Engineer: The target is an archaeal TATA-box-binding protein: MKRINFRIENIVASANLGMELDLYTLGKKLANVEYEPEQFPGAILKLRNPRASLLLFKNGKIICTGCRTEKEVRKAINQAVAILRKAQKK

The starting nanobody, numbered sequentially along its chain, is: DVQLQASGGGSVQAGGSLRLSCVASQNVRSMLLMGWYRQVPGSQRERVALIALDYIDYAGSVEGRFTISRDNAKNSIYLQMNNLKPEDSAVYYCRAYLYNSYWGQGTQVTVSS

This is the structural model for those sequences.
């Protein structure tokens, strides 16, 4: 056998959004953002399509997990950026 | 679904050390967040130490004394607890967050004066 089949089961990715995140406001405005700073000083954003979970930090760093392709990672991060920017508009 | 098995608790005199282990049923590098929490009777679980990719966080009360680490080959995270104090006595729980949150069984740590 010269070839071994494989399947990517999960991709963990990080990104810097280049903006500060107001985690308190995000947790209050967004039903899919969990912010409990006594339990974890960041926030957790859950997406359904693609199904992904993102750690959100005040400095704009994020960590994304649950995607199985790079295309899904890009989609998840782009969705997160759009959601977060909209929620933080003054 | 993630299963977590915590171990390594026990009794030790103040100033002593213990190492807690938590074995996961899935690859620990695939988790969004893992860590240790502790609970004394009548209180809520409190954060002790967290690890996510390159992020590490400690509660102020344990900083400098406790060290969280990850061993991908053994699908485990660890909590090295040095210079233990009676105030560190609690049931220690490991937690993993993927899409949902999962908790291990507790392991008792008792520190005598």
């Amino acid at each position: 056998m010269k070839r071994i089949n494989f399947r990517i089961e999960n991709i963990v990715a990080s990104a810097n959004l280049g903006m500060e995140l107001d985690l308190y406001t995000l947790g209050k405005k967004l039903a899919n953002v969990e912010y409990e700073p006594e339990q974890f000083p960041g926030a957790i954003l859950k997406l359904r399509n693609p199904r992904a979970s993102l750690l959100l930090f005040k400095n704009g760093k994020i960590i994304c997990t649950g995607c199985r392709t790079e295309k899904e990672v890009r989609k998840a991060i782009n969705q997160a950026v759009a959601i977060l920017r909209k929620a933080q508009k003054k | 679904d993630v299963q977590l098995q915590a171990s390594g608790g026990g009794s030790v005199q103040a100033g002593g050390s213990l190492r807690l282990s938590c074995v996961a049923s899935q690859n620990v590098r695939s988790m969004l967040l893992m860590g240790w929490y502790r609970q004394v009777p009548g209180s809520q679980r409190e954060r002790v130490a967290l690890i996510a990719l390159d992020y590490i966080d400690y509660a102020g009360s344990v900083e400098g004394r406790f060290t969280i680490s990850r061993d991908n080959a053994k699908n485990s995270i660890y909590l090295q607890m040095n210079n233990l104090k009676p105030e560190d006595s609690a049931v220690y729980y490991c937690r993993a967050y993927l899409y949902n949150s999962y908790w291990g069984q507790g392991t008792q740590v008792t520190v005598s004066s």

Analyst: All structures and binding outcomes here are computed predictions, not measurements.

Engineer: What does the first trial, D57->V in the binder's CDR2, do?

Analyst: It comes out behind the starting design, our reference, in the prediction. Valine rests against target P41 just as aspartate does, so the contacts don't explain the loss.

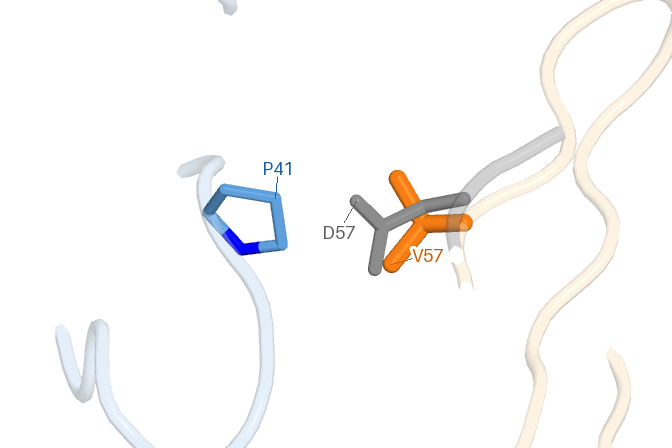
D57->V beside target P41, with the old side chain gray, the new one orange and target residues blue. Dashes in these pictures mark polar contacts in a single prediction; the discussion ignores those that don't recur across predictions.

Engineer: And D57->S?

Analyst: That is also computed to be unfavorable. Serine only grazes target P41, and binder Y55 loses contact with target F40. Since valine and serine both trail, aspartate's charge may matter. D57 stays.

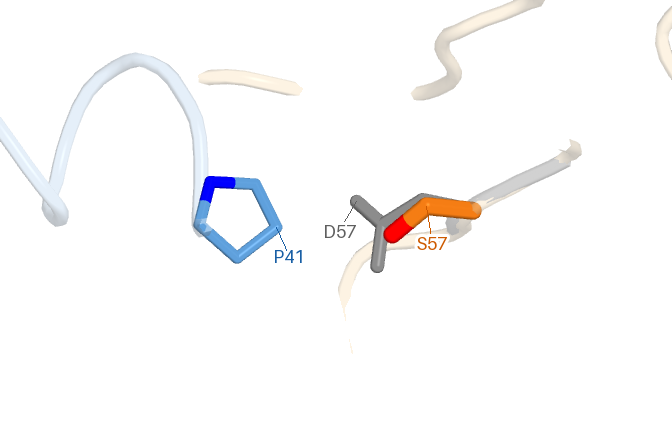
D57->S near target P41.

Engineer: What about S30->D in CDR1, with L98->R and Y99->F in CDR3?

Analyst: Together they come out ahead in the prediction and become the reference. D30 hydrogen-bonds to target N10 through its side chain, where serine used its backbone. R98 also bonds to N10, keeping the backbone link to target S53. Without the hydroxyl, F99 gives up a bond to the target's L47 backbone and packing against K46, but gains S53 and G66. This trial alone cannot divide the credit.

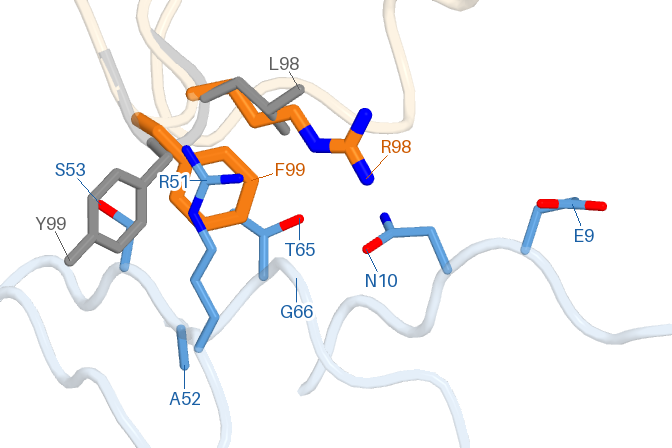
Y99->F and L98->R with target N10, R51, A52, S53 and G66.

Engineer: Next, R29->S in CDR1 and L50->N in CDR2?

Analyst: The pair is computed to be favorable and joins the reference. Position 29 only brushes target V12 either way. N50 keeps leucine's contact with target F40, and its amide adds a hydrogen bond to the target's Q39 backbone. That bond may help, but neither change is isolated.

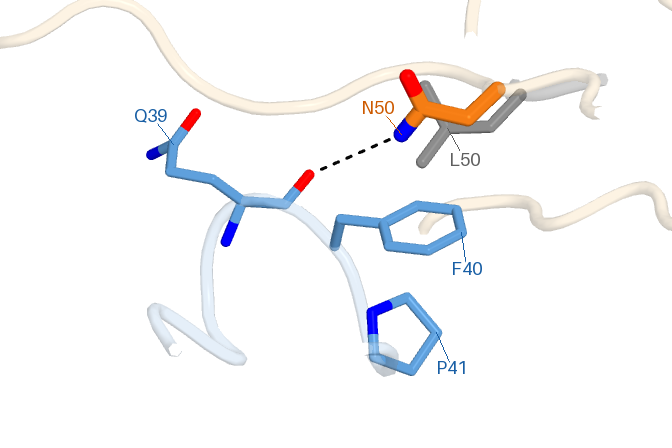
L50->N beside target Q39, F40 and P41.

Engineer: How do Y55->F, Y97->T and F99->M fare?

Analyst: They come out far behind in the prediction. F55 keeps target F40 and F57 and adds P41. The short T97 hardly reaches target I44, which tyrosine covered, and M99 trades target G66 for S53. Losing the rings at 97 and 99 plausibly costs packing, though the blame is uncertain.

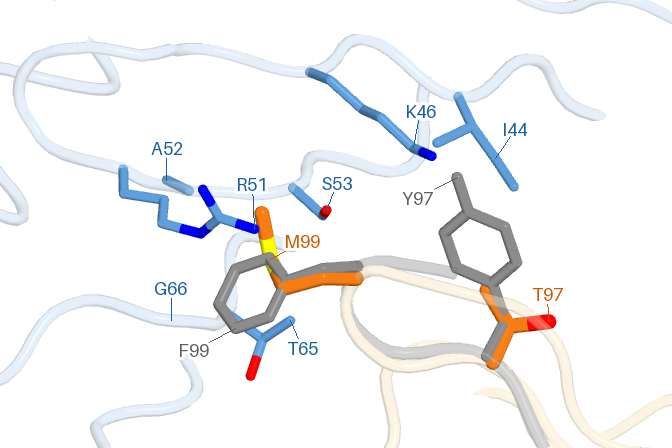
F99->M and Y97->T with target I44, K46, R51, A52 and S53.

Engineer: What about Y55->H alone?

Analyst: It is about level in the prediction. Histidine lies against target F40 and F57 as tyrosine does, suggesting that a smaller ring can serve this aromatic patch. The reference keeps Y55.

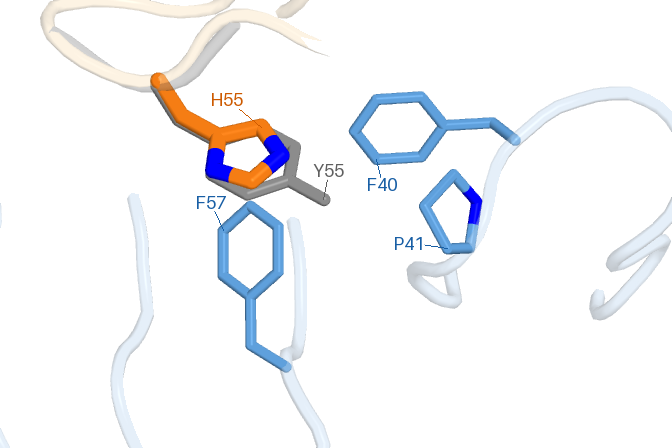
Y55->H against target F40, P41 and F57.

Engineer: And F99->W?

Analyst: The change is computed to be unfavorable. Tryptophan retains the backbone bond to target K46 and packs against that residue, but leaves G66. Binder Y97 gains hydrogen bonds to target E34 and K46, yet the larger ring may fit less well. F99 stays.

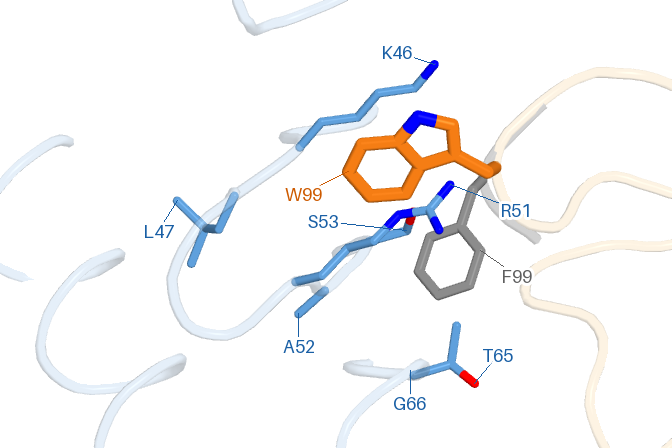
F99->W with target K46, R51, A52 and G66.

Engineer: What happens with the reversal, F99->Y?

Analyst: It comes out behind in the prediction, so it is dropped. The bond to the target's L47 backbone returns, while G66 contact disappears. Both tyrosine and tryptophan shift toward target K46, suggesting that phenylalanine's seat beside G66 matters more than an extra hydrogen bond.

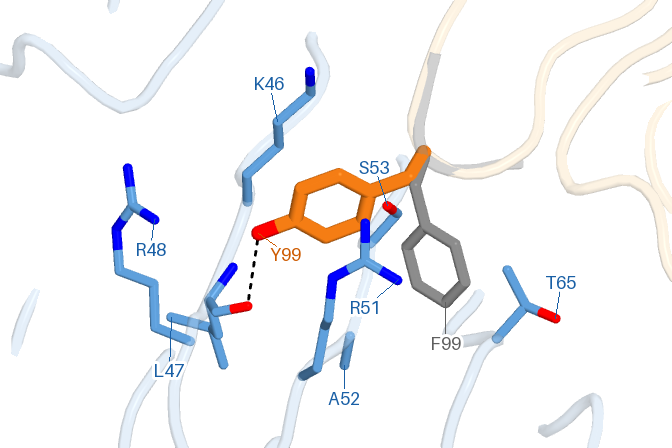
F99->Y with target K46, L47, R51 and A52.

Engineer: What does L33->F in CDR1 do?

Analyst: This one comes out ahead in the prediction and enters the reference. Leucine touches only target F40, whereas phenylalanine spans F40, I44 and L55, probably filling that hydrophobic patch better. Binder L32 lets go of I44, and binder framework residue R47 gains a bond to the target's E38 backbone.

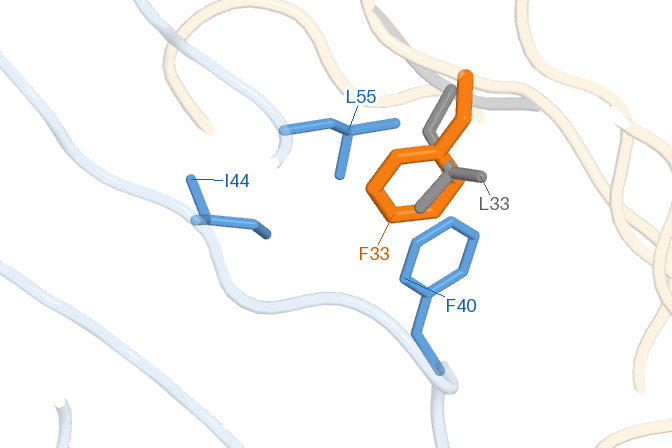
L33->F among target F40, I44 and L55.

Engineer: And D30->K and L32->I, with N100->S in CDR3?

Analyst: The set is computed to be strongly unfavorable. K30 loses aspartate's hydrogen bond to target N10, and S100 loses a faint touch on target K46. I32 keeps leucine's partners, but binder F33 slips off target L55. The lost bond or isoleucine's different branching could be responsible.

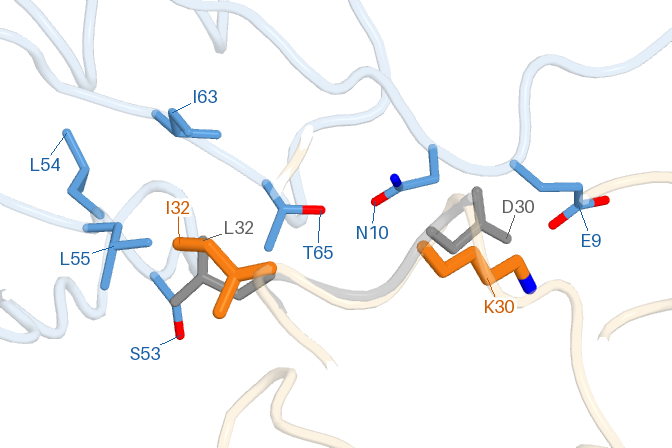
L32->I and D30->K with target N10, S53, L55, I63 and T65.

Engineer: What about N100->D?

Analyst: The prediction is essentially unchanged, so N100 stays. Aspartate forms a salt bridge with target K46, while binder R47 loses its bond to target E38. That loss, or the cost of shedding water from the charges, may offset the bridge.

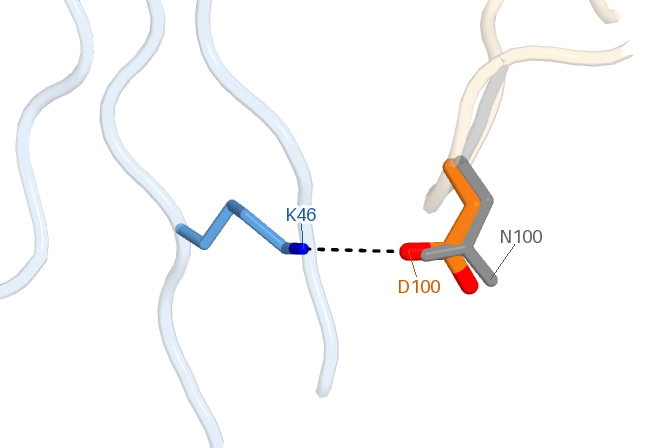
N100->D beside target K46.

Engineer: How does Y55->R with R98->Q turn out?

Analyst: Computed to be unfavorable. R55 keeps target F57 but loses F40 and P41, both of which tyrosine covers in this reference. Q98 preserves the backbone bond to target S53. The missing ring is the likelier cause, although the changes come together.

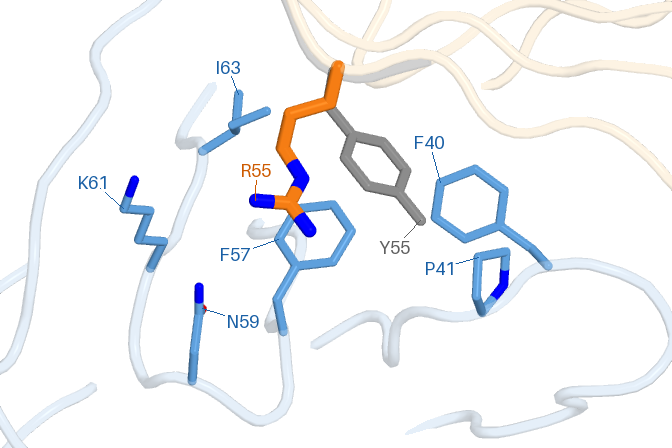
Y55->R with target F40, P41 and F57.

Engineer: And F33->M and F99->W, with L53->I in CDR2?

Analyst: That combination comes out far behind in the prediction. M33 retains only target F40, giving up I44 and L55. I53 adds target V12 to its I63 contact, and W99 moves from target A52 and G66 toward K46, L47 and R48. Tryptophan already trails alone, and thinner packing at 33 probably adds to the loss.

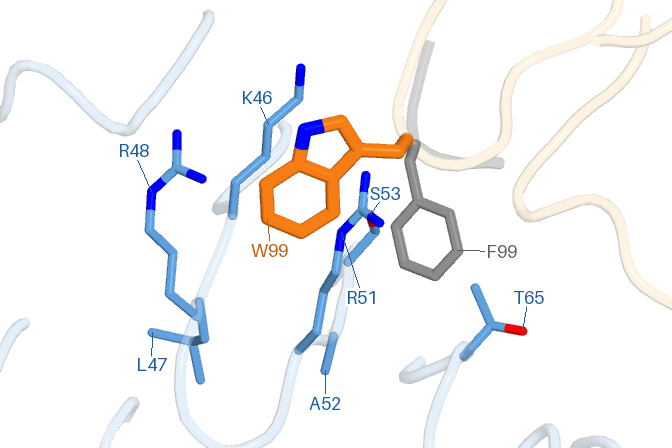
F99->W with target K46, L47, R48 and R51.

Engineer: What about D30->Y with F99->Y?

Analyst: In the prediction, they come out behind. Y30 lies against target E9 and N10 but loses aspartate's hydrogen bonds to N10 and T65. Y99 loses target A52 and G66. Because Y99 is unfavorable alone, the effect of Y30 remains unclear.

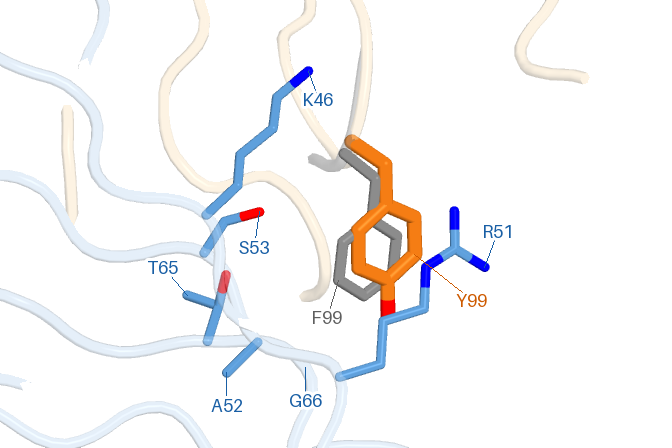
F99->Y with target K46, R51, A52 and G66.

Engineer: And R98->Y?

Analyst: It is computed to be roughly neutral, leaving R98 in place. Tyrosine adds packing against target T65 and G66. The backbone bond to target S53 persists with leucine, arginine, glutamine and tyrosine, so this position may work mainly through its main chain.

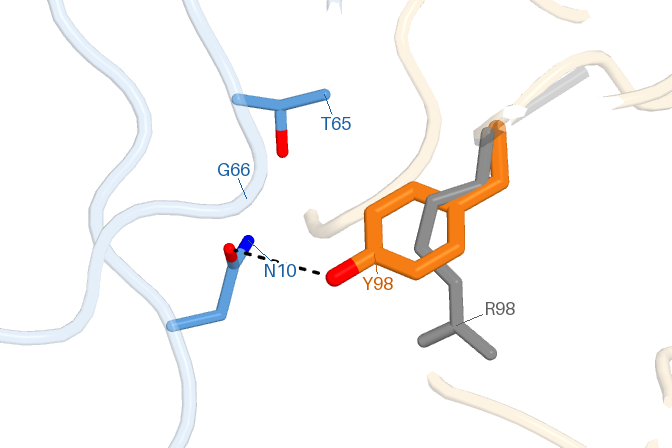
R98->Y near target N10, T65 and G66.

Engineer: What do L32->S, F33->W and N50->R do?

Analyst: They come out far behind in the prediction. No reliable binding arrangement emerges, so new contacts cannot be described. In the reference, L32 covers target S53, L54, L55, I63 and T65, while F33 and N50 both meet F40. Serine may strip away packing while the larger residues crowd F40, but that is conjecture.

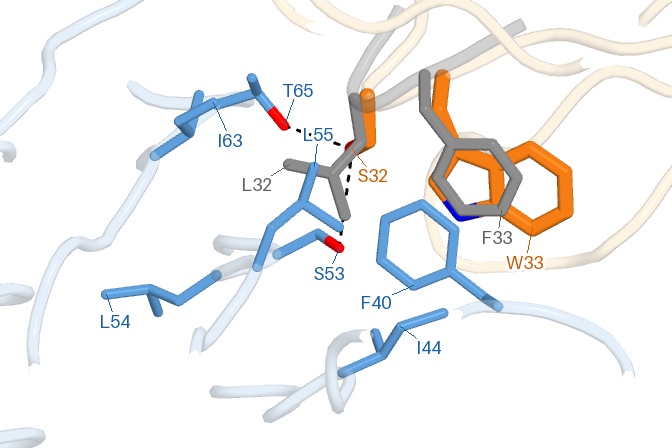
L32->S and F33->W with target F40, I44, S53, L55 and I63.

Engineer: Which design is best overall?

Analyst: The reference carrying R29->S, S30->D, L33->F, L50->N, L98->R and Y99->F. It comes out far ahead of the start in the prediction, with a confidently modeled interface.

Its sequence is: DVQLQASGGGSVQAGGSLRLSCVASQNVSDMLFMGWYRQVPGSQRERVANIALDYIDYAGSVEGRFTISRDNAKNSIYLQMNNLKPEDSAVYYCRAYRFNSYWGQGTQVTVSS

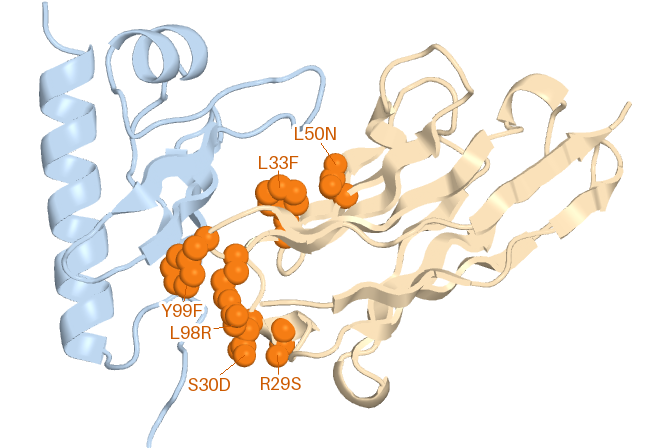
The final complex, with the target pale blue, the binder pale orange and side chains that differ from the start as orange spheres.

Engineer: What does this target want from a binder?

Analyst: The predictions favor hydrophobic cover on its strands and neighboring loops. Binder F33 spans target F40, I44 and L55, and binder F99 sits against target R51, A52 and G66. Those phenylalanines have the clearest support. A ring at binder 55, tyrosine or histidine, suits target F40 and F57. Binder L32 and Y97 supply further packing, though neither is changed alone.

Around that core, the modeled complex pairs binder D30 with target N10, D54 with target K61 and D57 with target P41. Binder framework residues hold the target's E38 and Q39, and the backbones of binder 98 and 99 bond to target S53 and K46.

The predictions argue against valine or serine at binder 57, tyrosine or tryptophan at 99 and, less certainly, giving up the rings at 33, 55 and 97. An added hydrogen bond or salt bridge does not by itself ensure better predicted binding.